Scientist: The target is a bacterial MIP18 family-like domain-containing protein.

Target sequence: MSGKPYKMNSNNLKEKIMETLHKVIDPETGIDVVSMGLIKKLEVTDDEKVELIFSPSMPTCPLGFKLAFDIRNAISQVEGVRQIDMQVTDFIYADKLNQILSEVDRTL

Starting minibinder: SDEEKIEKIIEKIEEVLERVKKAMEDKKGDIEALYELLDELEYVLFSFIQSGPPDDEDEEILEELLKLIRIIIILIQKLN

This is the structural model for those sequences.
């Protein structure tokens, strides 16, 4: 319906997050994390919680921590994001990294 | 040695973290310094992973690095 008050919805926020993630570059390839297929899931709930799954290109990726933190930092700076639930998969340090992510997201 | 260099970097980072924690008590922080520390720790982690799977001694170093990273991220969140 035209003319009704506009508010940011999950689709608009998801688009902003995808746009920001396209700016997160893997320094080894020069290609952004979205184009590399490293973001396996990205959803935004009605209460502006971001749910995503990140998988590095290989289980021993030396950049696994850096890219995870860069991805989280990029999302946290998007206006309207209230909470981040990020999970890392297919990484040799996934358990340790997910523990850190859950702890820092608790204080977000 | 590589291990000796890593320990030196960790000690430097701990020194800067103490200064930042003290600055936070005065409600004055340096977010640029925190991002620089994060970059340094990420570099150490990058080198650590390239060396292959950790043994028991390497695991202890990894845990310490991750604790420092957690502190830095939390401090960055508080300054933002």
């Amino acid at each position: 319906m035209s003319g009704k008050p506009y508010k940011m919805n999950s689709n608009n926020l998801k688009e902003k997050i995808m746009e920001t993630l396209h700016k997160v570059i893997d320094p080894e390839t020069g290609i952004d994390v979205v184009s590399m297929g490293l973001i396996k899931k990205l959803e935004v709930t009605d209460d502006e919680k971001v749910e995503l799954i990140f998988s590095p290109s290989m289980p021993t990726c030396p950049l696994g921590f850096k890219l995870a933190f860069d991805i989280r930092n990029a999302i946290s700076q998007v206006e309207g994001v209230r909470q981040i639930d990020m999970q890392v998969t297919d990484f040799i340090y996934a358990d340790k990294l997910n523990q850190i992510l859950s702890e820092v997201d608790r204080t977000l | 040695s590589d291990e000796e260099k890593i320990e030196k970097i960790i000690e430097k980072i701990e020194e800067v973290l103490e200064r930042v924690k003290k600055a936070m008590e005065d409600k004055k922080g340096d977010i640029e310094a925190l991002y620089e520390l994060l970059d340094e720790l990420e570099y150490v982690l990058f080198s650590f992973i390239q060396s292959g799977p950790p043994d028991d001694e390497d695991e202890e170093i990894l845990e310490e690095l991750l604790k420092l990273i957690r502190i830095i991220i939390i401090l960055i969140q508080k300054l933002n």

Colleague: All structures and binding outcomes here are computed, not measured.

Scientist: Is a binder with proline in place of Glu63 and valine in place of Ile74 worth pursuing?

Colleague: No, it is predicted to bind worse than the start. In helix 3, Glu63 forms a salt bridge with target Lys96, while Ile74 only grazes target Val104 and Thr107. The variant has no reliable placement. Proline may disrupt the helix, but the replacements aren't tested separately.

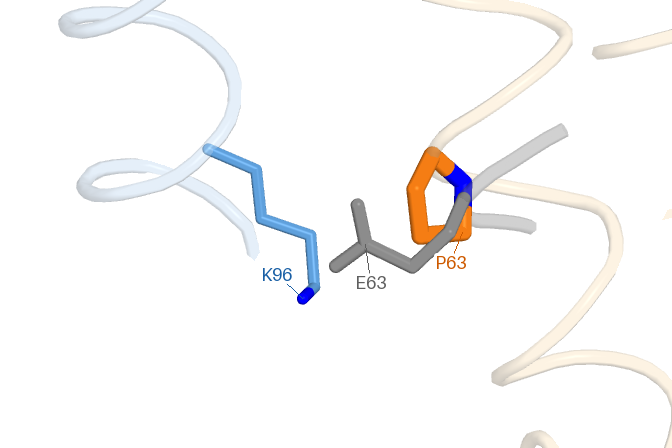
Proline in place of Glu63, overlaid on the earlier pose, with the old side chain gray, the new orange and target Lys96 blue. Only one of the repeated predictions is pictured each time, with dashes for its possible hydrogen bonds; only those that persist from model to model count as bonds in the text.

Scientist: If built, would a variant with tryptophan in place of Gln50 and aspartate in place of Ile69 beat the start?

Colleague: Probably not; its predicted binding falls short. Gln50 in helix 2 originally rests on target Pro62, and Ile69 in helix 3 on target Phe69. The new contacts are uncertain, but burying a charge against an aromatic ring is plausibly costly.

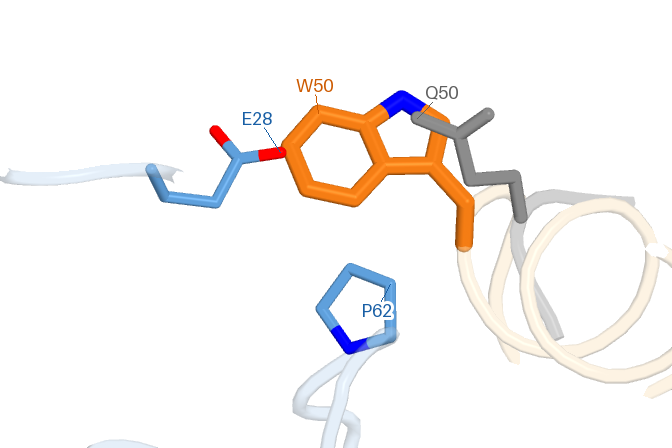
Tryptophan in place of Gln50, with target Glu28 and Pro62.

Scientist: With phenylalanine in place of Leu45 and leucine in place of Arg70, is binding tightened or loosened?

Colleague: Loosened, the predictions suggest, with no dependable pose. Leu45 in helix 2 normally meets target Phe65, where a ring might crowd. Leucine also cannot keep the salt bridge from Arg70 in helix 3 to target Glu103.

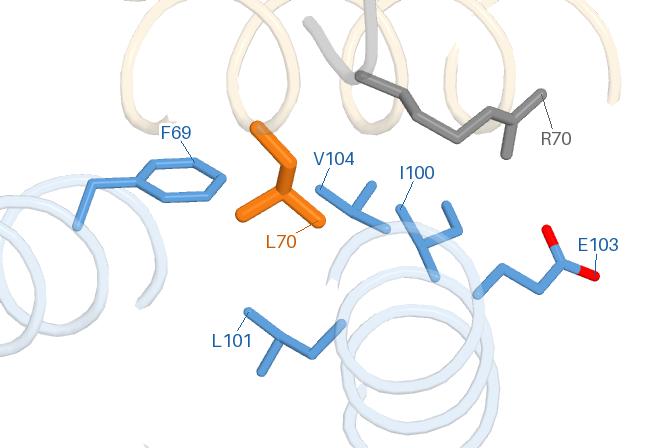
Leucine in place of Arg70, with target Ile100, Glu103 and Val104.

Scientist: Is tyrosine in place of Leu45, with valine in place of Pro54, worth pursuing?

Colleague: No, predicted binding is far worse than the start's. The replacements alter Leu45's contact with target Phe65 and a loop proline lying against target Tyr93. Crowding or a floppier loop could be responsible, but there is no trustworthy pose to check.

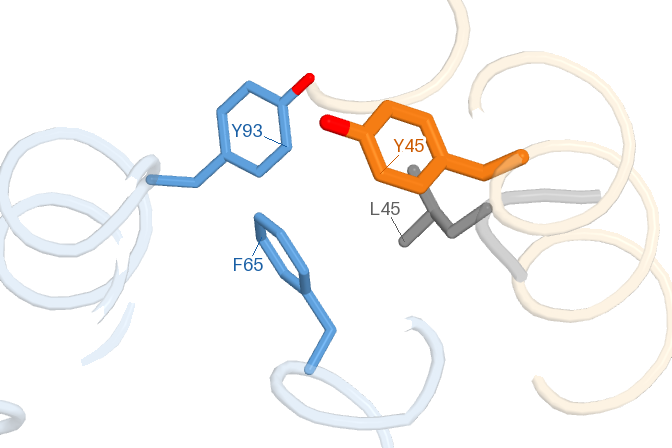
Tyrosine in place of Leu45, with target Phe65 and Tyr93.

Scientist: Would isoleucine in place of Leu66 and asparagine in place of Arg70 beat the start?

Colleague: Probably not; binding is computed to be weaker, and the arrangement is unresolved. Leu66 in helix 3 nestles among target Phe65, Lys96 and Ile100, where different branching may fit poorly. Short, neutral asparagine gives up the salt bridge to target Glu103.

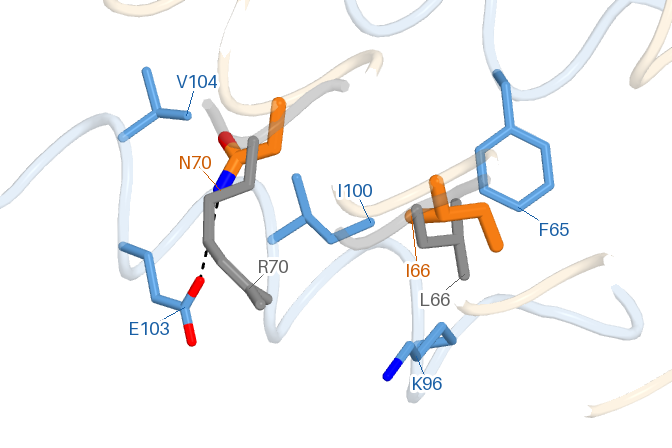
Isoleucine in place of Leu66 and asparagine in place of Arg70, with target Phe65, Ile100 and Glu103.

Scientist: Does alanine in place of Leu45, with valine in place of Ile69, tighten or loosen binding?

Colleague: It loosens predicted binding, so the start remains the best design so far. Both side chains shrink, which could leave target Phe65 and Phe69 less covered, though the variant's position is unclear.

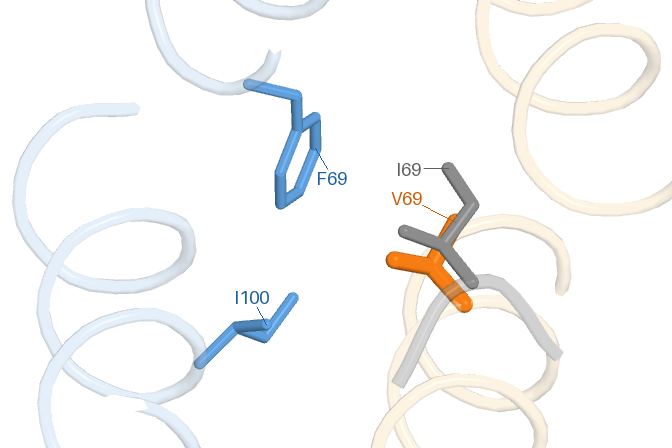
Valine in place of Ile69, with target Phe69 and Ile100.

Scientist: Is leucine in place of Ile49, with phenylalanine in place of Leu62, worth pursuing?

Colleague: Yes, it is predicted to bind better, and both carry forward. Leu49 in helix 2 keeps target Pro62 and Phe65 but leaves Tyr93. Phe62 in helix 3 keeps target Tyr93 and Lys96 and adds Phe65, perhaps filling this aromatic patch better, though neither replacement is isolated. Elsewhere, binder Phe46 reaches target Glu28 and binder Gln77 reaches target Leu108, while binder Tyr35 loses its hydrogen bond to target Asn73.

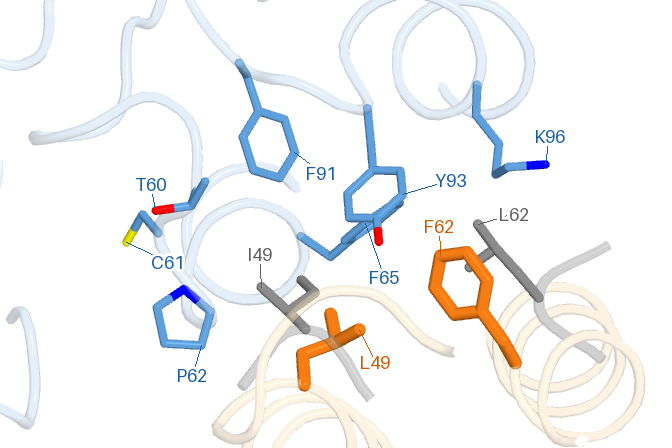
Leucine in place of Ile49 and phenylalanine in place of Leu62, with target Pro62, Phe65, Tyr93 and Lys96.

Scientist: Would alanine in place of Leu49 and tyrosine in place of Glu59 beat that design?

Colleague: Probably not; it falls far short in the predictions, without a credible pose. Glu59 in helix 3 only brushes target Lys96, so I suspect lost packing between Leu49 and target Pro62 and Phe65, although the tyrosine may contribute.

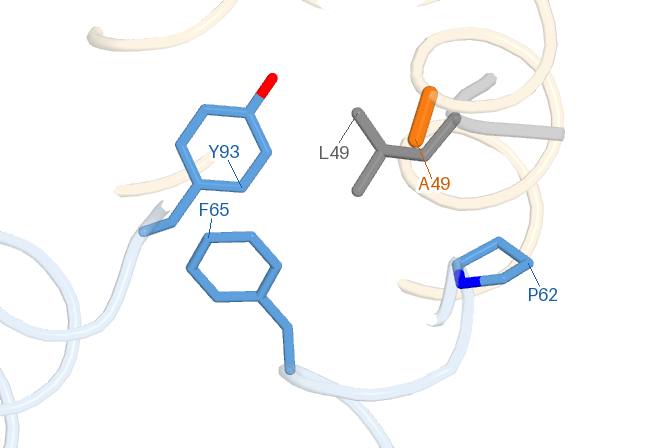
Alanine in place of Leu49, with target Pro62, Phe65 and Tyr93.

Scientist: With glutamine in place of Glu59 and asparagine in place of Phe62, is binding tightened or loosened?

Colleague: Loosened, as modelled. Gln59 makes no lasting contact, and Asn62 trades the ring's packing against target Phe65, Tyr93 and Lys96 for a hydrogen bond to Tyr93. The binder shifts, its Glu42 moving from target Lys66 toward Pro62, Leu63 and Gly64. A small polar group seems a poor substitute on this greasy patch.

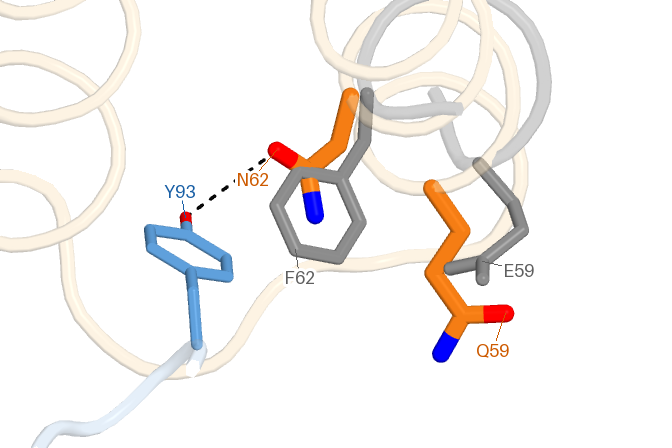
Asparagine in place of Phe62 and glutamine in place of Glu59, with target Tyr93 and the old binder overlaid on the new pose.

Scientist: Is glutamine in place of Arg70, with methionine in place of Gln77, worth pursuing?

Colleague: No, it is expected to bind far worse, and it cannot be placed reliably. Binder Gln77, late in helix 3, hydrogen-bonds to target Arg72, Thr107 and the Val104 backbone. Methionine cannot reproduce that network, and glutamine lacks Arg70's charge for target Glu103. Either loss could matter.

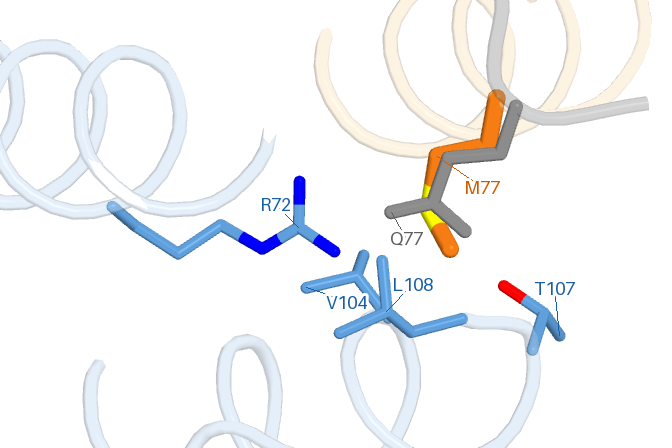
Methionine in place of Gln77, overlaid on the earlier pose, with target Arg72, Val104, Thr107 and Leu108.

Scientist: If built, would a variant with tyrosine in place of Leu38 and lysine in place of Arg70 beat the best design so far?

Colleague: Most likely, yes; predicted binding improves, and both are kept. Leu38 in helix 2 hardly reaches target Asn73, whereas Tyr38 lies against target Phe69 and hydrogen-bonds to Asp70, using both ring and hydroxyl. Lys70 preserves the salt bridge to target Glu103 and adds packing there and on Ile100. Either could explain the gain, which comes despite binder Glu42 losing its salt bridge to target Lys66.

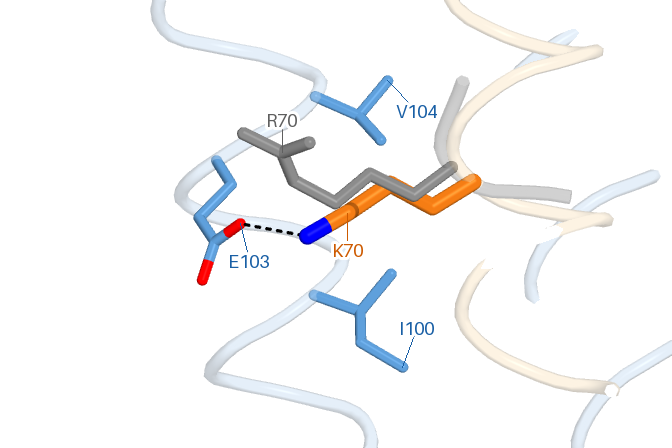
Lysine in place of Arg70, with target Ile100, Glu103 and Val104.

Scientist: Does threonine in place of Glu42, with methionine in place of Ile73, tighten or loosen binding?

Colleague: It tightens predicted binding, making this the best design so far. Thr42 in helix 2 keeps the contact with target Lys66 and adds a hydrogen bond to it. Met73 in helix 3 covers target Phe69 and Val104 as isoleucine does, perhaps more adaptably. Binder Ile74 and Gln77 also settle against target Thr107, while binder Glu59 loses a salt bridge to target Lys96. The credit can't be divided.

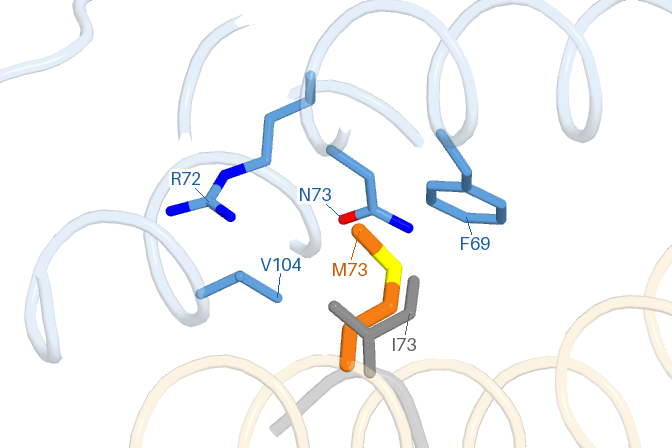
Methionine in place of Ile73, with target Phe69, Arg72, Asn73 and Val104.

Scientist: Is tyrosine in place of Phe46, with asparagine in place of Asp58, worth pursuing?

Colleague: Not for binding; the prediction is about the same, so neither is kept. Either ring, on helix 2, sits against target Glu28, Pro62 and Leu63. Tyrosine adds a hydrogen bond to Glu28, which may merely replace one to water. Position 58 in helix 3 has no steady partner either way.

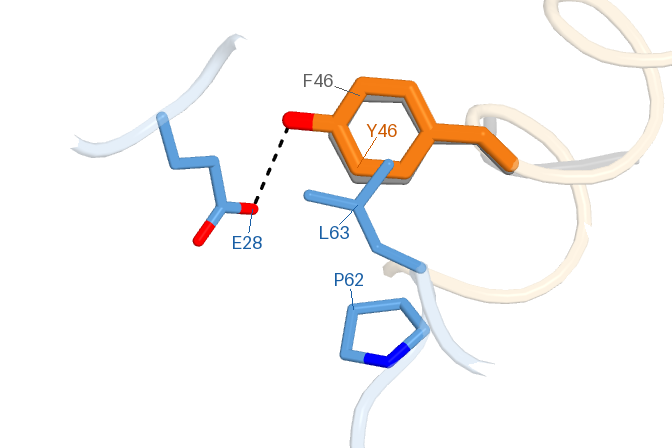
Tyrosine in place of Phe46, with target Glu28, Pro62 and Leu63.

Scientist: Would tyrosine in place of Phe46, paired with valine in place of Ser47, beat the best design so far?

Colleague: Probably not; they are predicted to be about even, and the design stays. Tyr46 again hydrogen-bonds to target Glu28, while neither serine nor valine next door engages the target. Binder Thr42 loses its hydrogen bond to target Lys66.

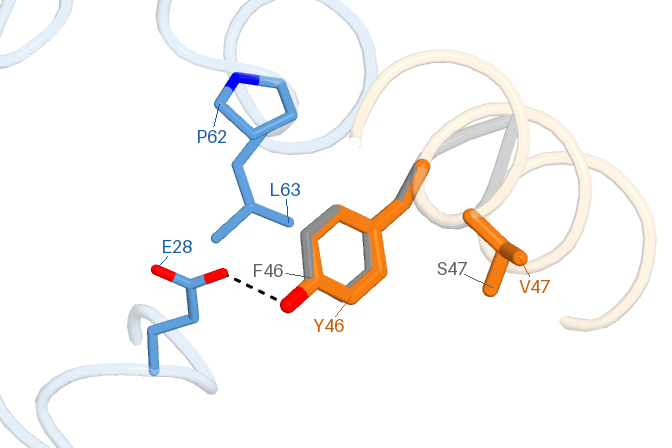
Tyrosine in place of Phe46 and valine in place of Ser47, with target Glu28, Pro62 and Leu63.

Scientist: With asparagine in place of Tyr35 and threonine in place of Asp39, is binding tightened or loosened?

Colleague: Seemingly neither, by the predictions, so these helix 2 replacements are dropped. Asn35 lacks Tyr35's hydrogen bond to the target's Gln77, suggesting that bond is dispensable. Binder position 39 has no persistent contact before or after.

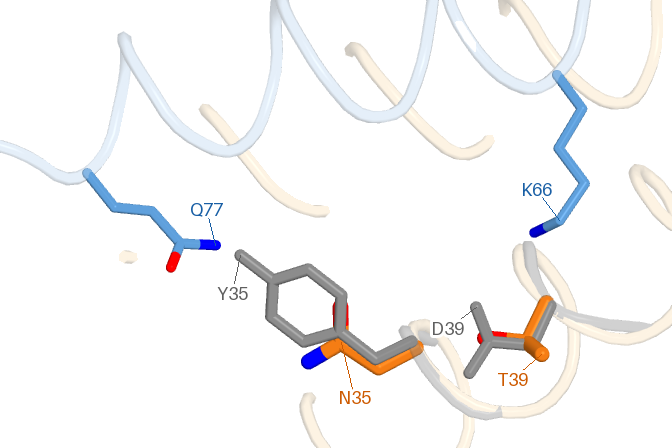
Asparagine in place of Tyr35 and threonine in place of Asp39, with target Lys66 and Gln77.

Scientist: Is phenylalanine in place of Tyr35, with lysine in place of Glu63, worth pursuing?

Colleague: Not for binding; it is computed to be essentially unchanged, and neither carries forward. Phe35 leans on target Gln77 without the hydrogen bond, and Lys63 gives up the salt bridge to target Lys96. That hints that the earlier Pro63 variant suffers from something besides losing this bridge.

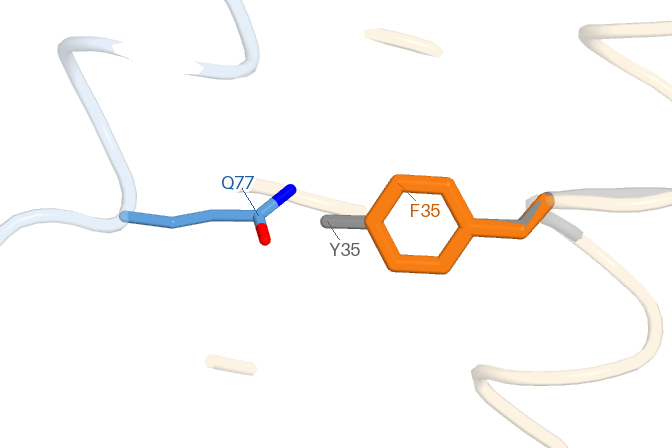
Phenylalanine in place of Tyr35, with target Gln77.

Scientist: Would isoleucine in place of Tyr43 and alanine in place of Gln50 beat the best design so far?

Colleague: Probably not; modelled binding is about level, so neither is adopted. Position 43 in helix 2 makes no stable contact in either form. Ala50 only skims target Pro62, so Gln50's fuller contact appears to add little.

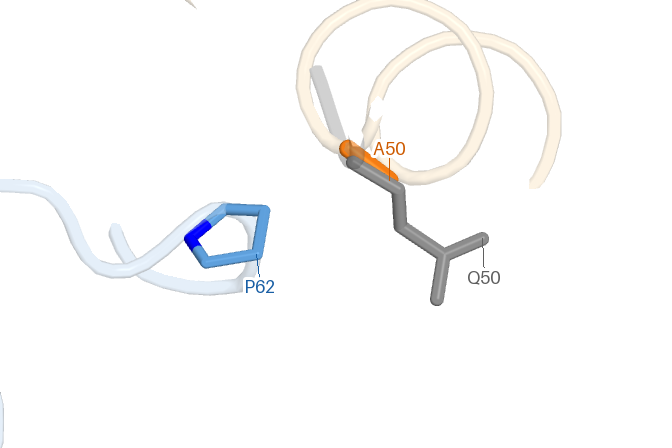
Alanine in place of Gln50, with target Pro62.

Scientist: Which design is best overall?

Colleague: The one carrying Tyr38, Thr42, Leu49, Phe62, Lys70 and Met73. It is predicted to bind far better than the start, with a confidently modelled interface.

Its sequence: SDEEKIEKIIEKIEEVLERVKKAMEDKKGDIEALYELYDELTYVLFSFLQSGPPDDEDEEIFEELLKLIKIIMILIQKLN

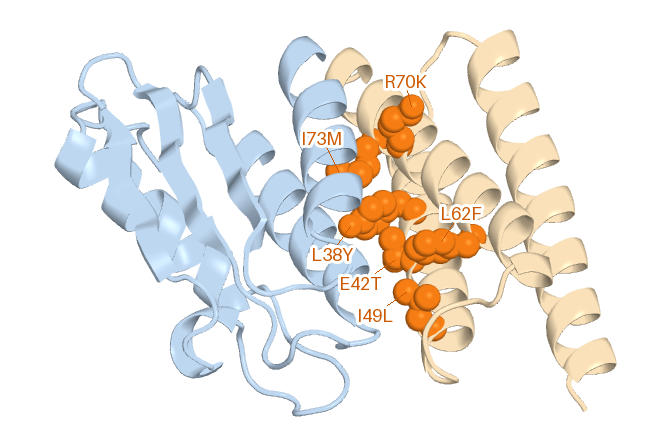
The final complex, with the target pale blue, the binder pale orange and side chains that differ from the start as orange spheres.

Scientist: What does this target want from a binder?

Colleague: The predictions favor hydrophobic cover for its aromatic residues. Binder Leu45, Leu49, Phe62 and Leu66 surround target Phe65, with Phe62 also reaching target Tyr93. Binder Tyr38, Ile69 and Met73 cover target Phe69, and a ring at binder position 46 meets target Pro62 and Leu63. Around that core, they favor matched polar groups: Tyr38's hydroxyl for target Asp70, threonine at 42 for target Lys66, a positive charge at 70 for target Glu103, and glutamine at 77 for target Arg72 and Thr107. Binder positions 35, 39, 43, 47 and 58 look tolerant.

Because the replacements come in pairs, each preference is an inference. Still, the predictions argue against rings or alanine at binder position 45, alanine at 49, a small polar residue at 62, proline within helix 3, aspartate or valine at 69, a neutral residue at 70, and giving up the hydrogen bonds at 77.